Biochemist: How does a binder grip a patch of helix and loop where acidic side chains, which prefer water, mingle with glycines and hydrophobic residues? That is the problem posed by this bacterial FMN-binding domain-containing protein.

The target is: MSRLFPDARDYRTVALPLSAEKRDRIEERTGEEILPGQREEYQYYEMLNRDGVVIGYTQAVTQRGEFGAIEFVFGMDTTHTINTIYIQRARERDRTFRQDEFLETFVGLGIEGIDTLEDPAGEDATIATTGVTVGVRKALVSFEELVLAD

The starting nanobody is: DVQLVESGGGSVQAGGSLRLSCAASGKTSSINTMGWFRQAPGKEREGVAAGRVYGDYTYYADSVKGRFTVSLDNAENTVYLQMNSLKPEDTALYYCAASRRYLKGDIEPSDFHYWGQGTQVTVSS

Structural biologist: All structures and binding outcomes here come from calculation, not experiment. Numbering runs sequentially along each chain, without an antibody scheme, and residues are the nanobody's unless marked as the target's. Each candidate is compared with the parent, the best design so far.

Biochemist: What does S30G/Y102A do?

Structural biologist: S30, in CDR1, grazes target T105 and P120. Y102, in CDR3, lies against target residues 105 to 109, with a backbone hydrogen bond to target V107. Predicted affinity decreases sharply, and no reliable pose emerges. Losing the ring may matter, but the swaps aren't separated.

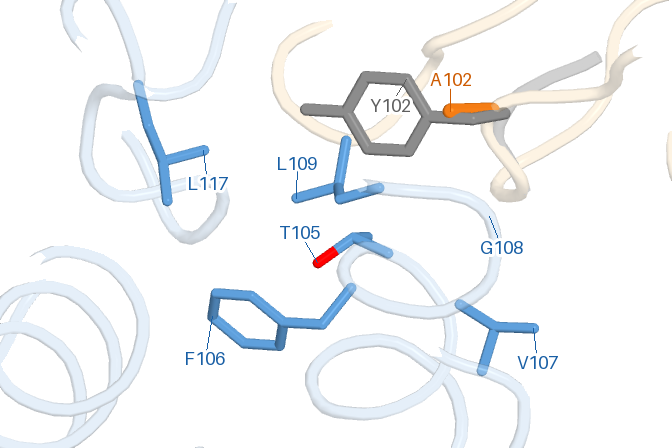
Y102A is shown near target T105 to L109, with the old side chain gray, the new one orange and target residues blue. In every panel, a dashed line is a polar contact in that particular model; a bond that most other predictions lack is treated as absent in the text.

Biochemist: And Y102I alone?

Structural biologist: This replaces the ring lying along that stretch with a branched hydrocarbon. The calculation strongly disfavors it and cannot place the nanobody with confidence. Hydrophobicity alone seems insufficient in this parent.

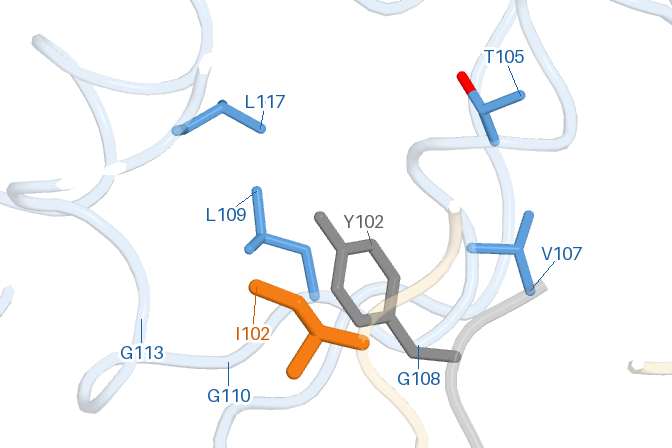
Y102I appears beside target T105, V107 and L109.

Biochemist: What about N32G/R101Y?

Structural biologist: N32 hydrogen-bonds to the backbone of target T105, while R101 rests on target E104 and V107, forming a salt bridge with the glutamate. Predicted affinity decreases. The nanobody docks differently: G32 has no stable contact, and Y101 meets target A15, L16 and P17 and hydrogen-bonds to target E41. Removing polar anchors probably undermines the original arrangement.

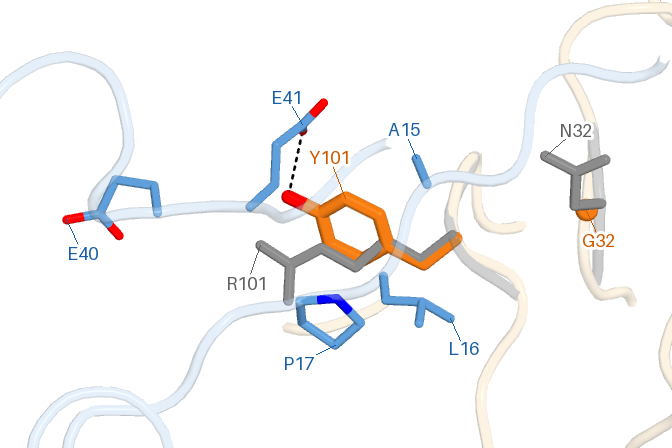
N32G/R101Y is shown near target A15, L16, P17 and E41, with the old binder overlaid on the new pose.

Biochemist: How does H113R fare?

Structural biologist: H113, in CDR3, touches and hydrogen-bonds to target E104. The swap is heavily disfavored, leaving no dependable pose. Arginine could pair with glutamate, so histidine's shape may matter more than added charge.

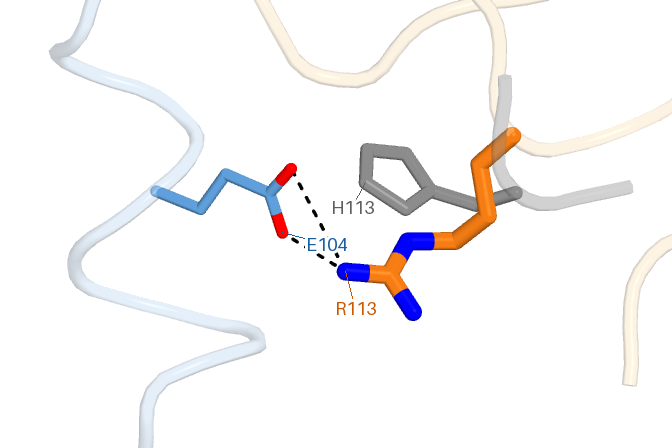
H113R is drawn with target E104.

Biochemist: Suppose the swap is Y102F?

Structural biologist: The ring against target residues 105 to 109 loses just its hydroxyl. Predicted affinity decreases steeply, and placement becomes uncertain. The parent's contacts don't explain this sensitivity.

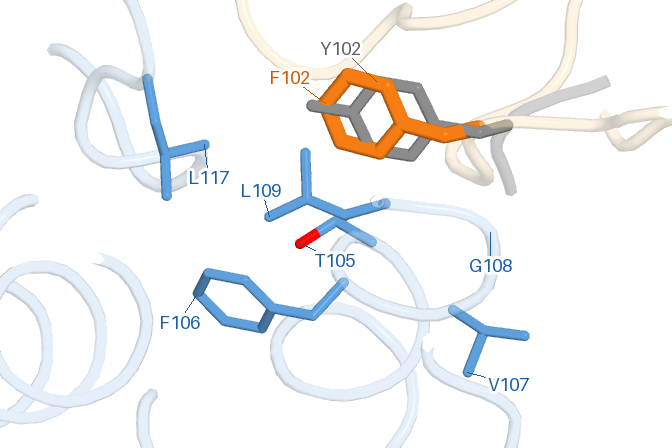
Y102F appears with target T105 to L109 and L117.

Biochemist: And S29G/Y102W?

Structural biologist: S29 hydrogen-bonds to the backbone of target P120, and Y102 covers the stretch around target V107. This pair is strongly disfavored, with no convincing pose. Tryptophan may fit poorly, or glycine may loosen CDR1.

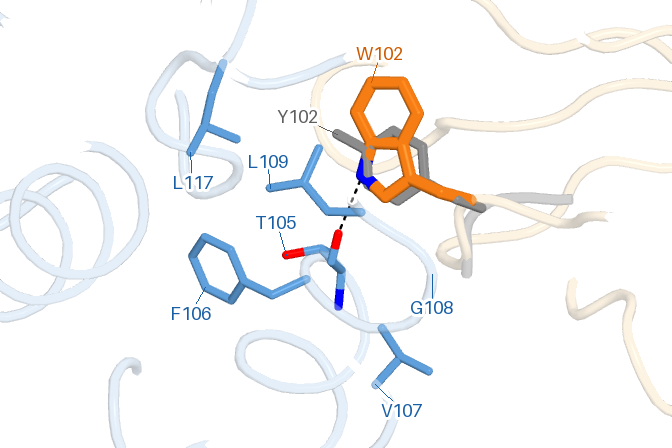
Y102W is shown alongside target T105 to L109.

Biochemist: What happens with R52W/Y54R, in CDR2?

Structural biologist: R52 forms a salt bridge with target E112; Y54 has no consistent partner. Predicted affinity increases greatly, making this the parent. W52 lies against target E112, while R54 contacts target E118 and hydrogen-bonds through its backbone to target T116. K104 leaves target D77 and T81 for a salt bridge with target E112. CDR2 plausibly gains packing while lysine takes over the charge pairing, though neither swap can be credited alone.

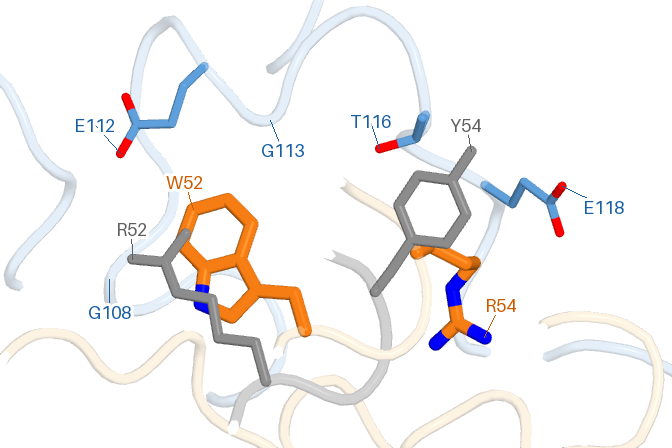
R52W/Y54R is drawn with target E112, T116 and E118.

Biochemist: On that parent, what does Y102R do?

Structural biologist: Y102 now rests on target G108 and L109 and pairs backbones with target V107. The calculation disfavors the swap. R102 keeps those contacts and adds a hydrogen bond to the backbone of target T105, but packing by R100 and R101 changes. Placing a charge beside leucine may cost more than the bond returns.

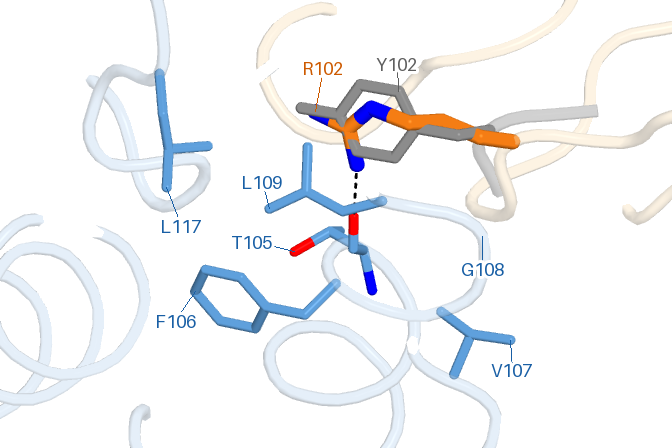
Y102R appears near target T105, V107, G108 and L109.

Biochemist: How about S30K/Y102F?

Structural biologist: S30 brushes target T105 and P120, and Y102 contacts target V107 to L109. There is a large decrease in predicted affinity, with no trustworthy pose. Phenylalanine was disfavored alone earlier, so it may contribute here.

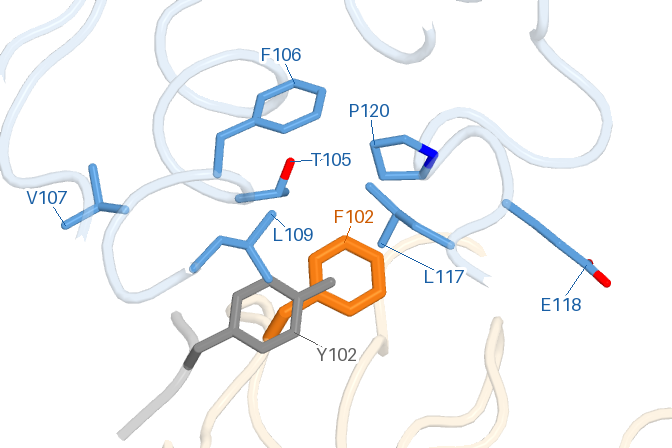
Y102F is shown among target V107, L109, E118 and P120.

Biochemist: And Y102I with the altered CDR2?

Structural biologist: It replaces the ring resting on target G108 and L109. Again it is strongly disfavored, and the docking is unresolved. The CDR2 swaps apparently don't make tyrosine dispensable.

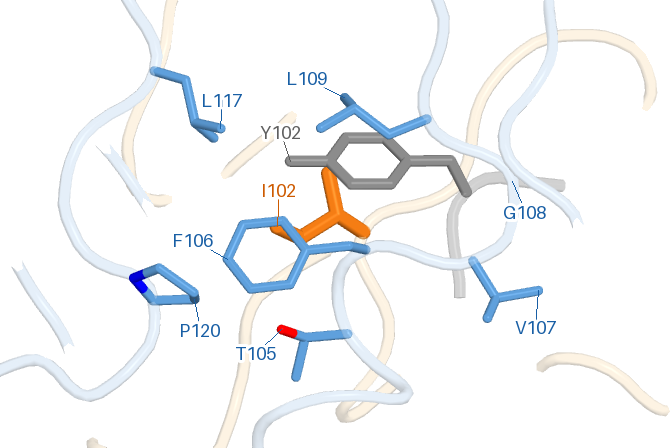
Y102I is drawn beside target T105 to L109 and P120.

Biochemist: What of K104R/H113K?

Structural biologist: K104 pairs with target E112, and H113 hydrogen-bonds to target E104. Predicted affinity decreases markedly, without a credible pose. Both replacements are cationic, suggesting that complementary charge isn't enough.

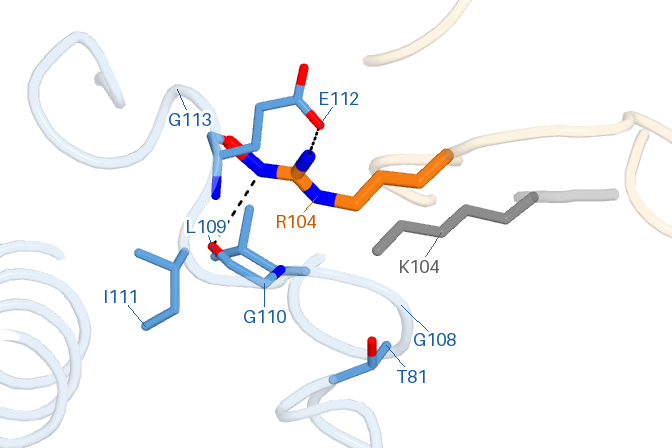
K104R appears with target T81 and G108 to G113.

Biochemist: What does K104S give?

Structural biologist: It removes the lysine bridging to target E112. Predicted affinity increases, and the swap is carried forward. The pose shifts: S104 pairs backbones with target G108 and hydrogen-bonds to the backbone of target G110 and E112. W52 settles onto target L109, G113 and L117, while S29 and N32 lose their hydrogen bonds to the target. A small polar residue probably lets CDR3 approach this glycine-rich loop, whose backbone has few side chains shielding it.

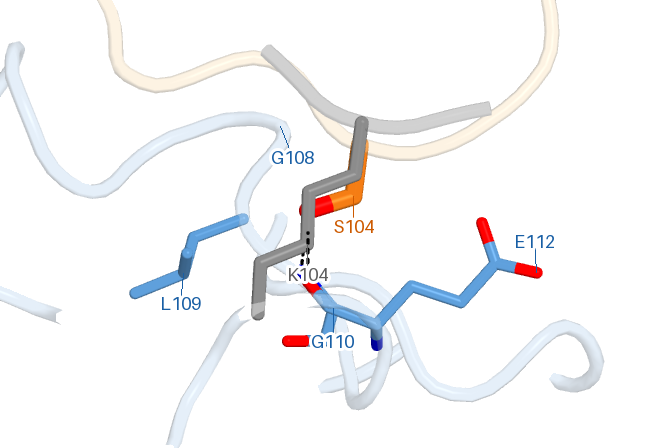
K104S is shown near target G108, G110 and E112, with the old binder overlaid on the new pose.

Biochemist: And N32R/S104K?

Structural biologist: N32 now only skims target T105 and P120, while S104 holds the target loop's backbone. The calculation strongly disfavors this candidate. R32 contacts both those residues and bonds to the backbone of target E118, and K104 regains its salt bridge. But the pose shifts, and W52 leaves target L109, G113 and L117. Lysine likely undoes the close fit.

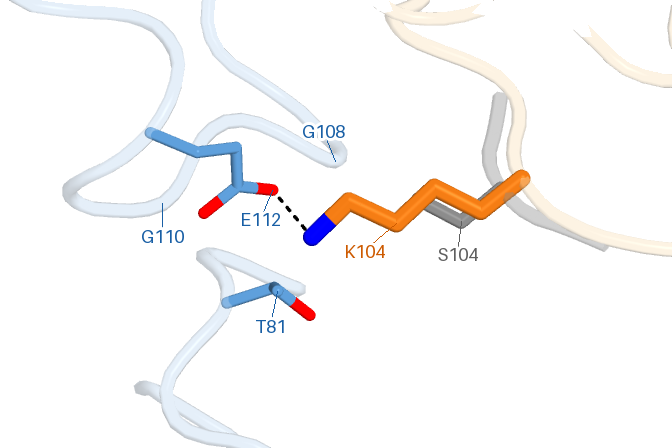
S104K is shown near target G108, G110 and E112, with the old binder superimposed on the new pose.

Biochemist: How does G55Y/S104D compare?

Structural biologist: G55 hydrogen-bonds through its backbone to target E118; S104 bonds to target G108, G110 and E112. Predicted affinity decreases greatly, and no clear pose remains. Aspartate may repel target E112, or tyrosine may crowd CDR2.

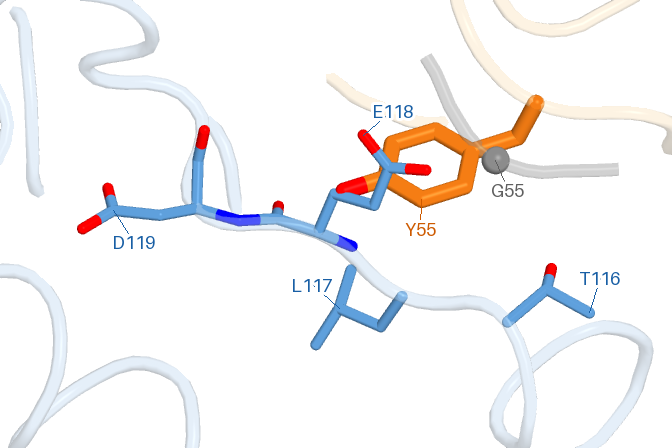
G55Y appears near target T116 to D119, with the variant overlaid on the parent's pose.

Biochemist: What about W52V/S104Y?

Structural biologist: W52 covers target L109, G113 and L117, and S104 nestles against target G110. The pair is heavily disfavored, with no reliable placement. Valine offers less surface, and tyrosine may be too bulky for serine's place; either could be responsible.

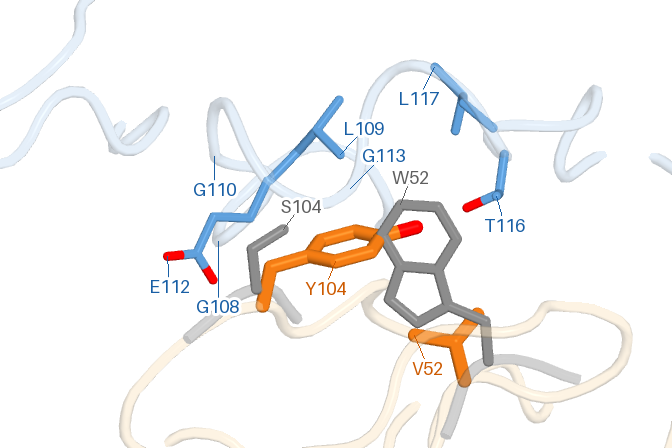
W52V/S104Y is drawn with target L109, G110, G113 and L117.

Biochemist: And Y102R/S104M?

Structural biologist: Y102 now pairs backbones with target T105 and L109, lies against target L109, L117 and P120, and hydrogen-bonds to the backbone of target E118. S104 grips the loop around target G110. Predicted affinity decreases sharply, leaving the pose uncertain. Methionine lacks serine's hydroxyl, and arginine may suit these nonpolar neighbors poorly.

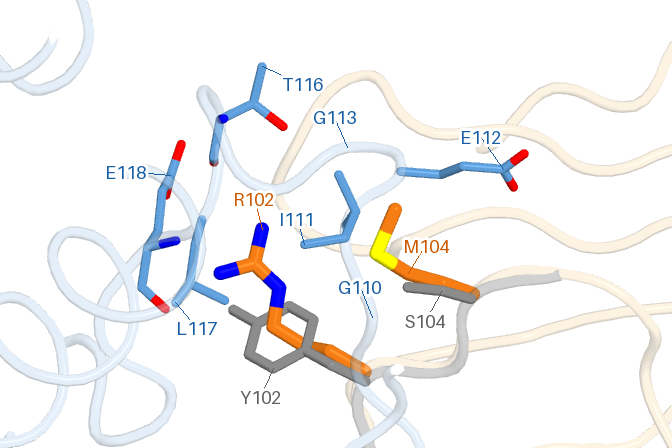
Y102R/S104M appears near target G110, E112 and L117, with the variant placed on the parent's pose.

Biochemist: What does Y102I do alongside S104?

Structural biologist: It replaces the ring among target L109, L117 and P120. The calculation favors it, and it becomes the parent. I102 keeps the backbone bonds to target T105 and L109 and fits against target T105, F106, L117 and P120, without the bond to target E118. The previous Y102I candidate differs only in having K104, so the shift accompanying serine probably creates a setting that suits isoleucine.

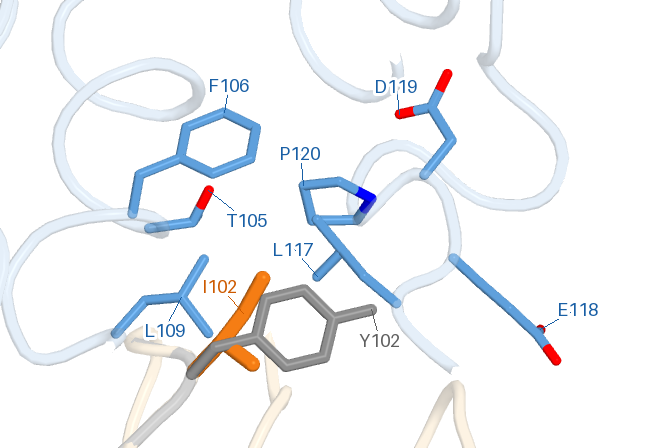
Y102I is shown among target T105, F106, L117 and P120.

Biochemist: How does Y57R/R100L fare?

Structural biologist: Y57 lies on target E112 and G113, hydrogen-bonding to the glutamate; R100 only grazes target T105. Predicted affinity decreases steeply, with no dependable pose. Losing tyrosine's packing is a plausible cause, though R100L may contribute.

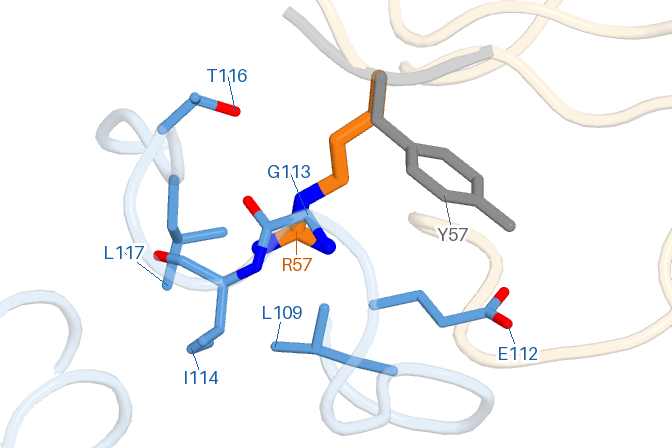
Y57R appears near target E112 and G113, with the variant overlaid on the parent's pose.

Biochemist: Which design is best overall?

Structural biologist: The one carrying R52W/Y54R/Y102I/K104S, with a confidently modelled interface and far higher predicted affinity than the start.

Its sequence is: DVQLVESGGGSVQAGGSLRLSCAASGKTSSINTMGWFRQAPGKEREGVAAGWVRGDYTYYADSVKGRFTVSLDNAENTVYLQMNSLKPEDTALYYCAASRRILSGDIEPSDFHYWGQGTQVTVSS

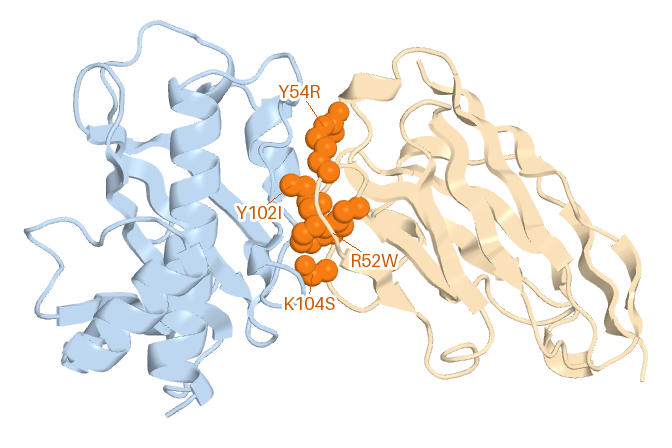
The final complex has the target in pale blue, the binder in pale orange and the changed side chains as orange spheres.

Biochemist: So what does this target want from a binder?

Structural biologist: The predictions favor a CDR3 that hydrogen-bonds directly to the target's backbone, with small, polar serine at 104 and, once that is present, hydrophobic isoleucine at 102. In CDR2 they favor aromatic surfaces: W52 on target L109 and G113, and Y57 on target E112 and G113. D56 adds a backbone bond to target T116, and R101 supplies a positive charge for target E104.

They disfavor arginine at 102 or 113, despite the acidic surface, and replacing Y102 while lysine occupies 104. Long, bulky or acidic residues at 104 also look worth avoiding, although most of that evidence comes from paired swaps. Close backbone fit and packing appear to count for more here than extra positive charge.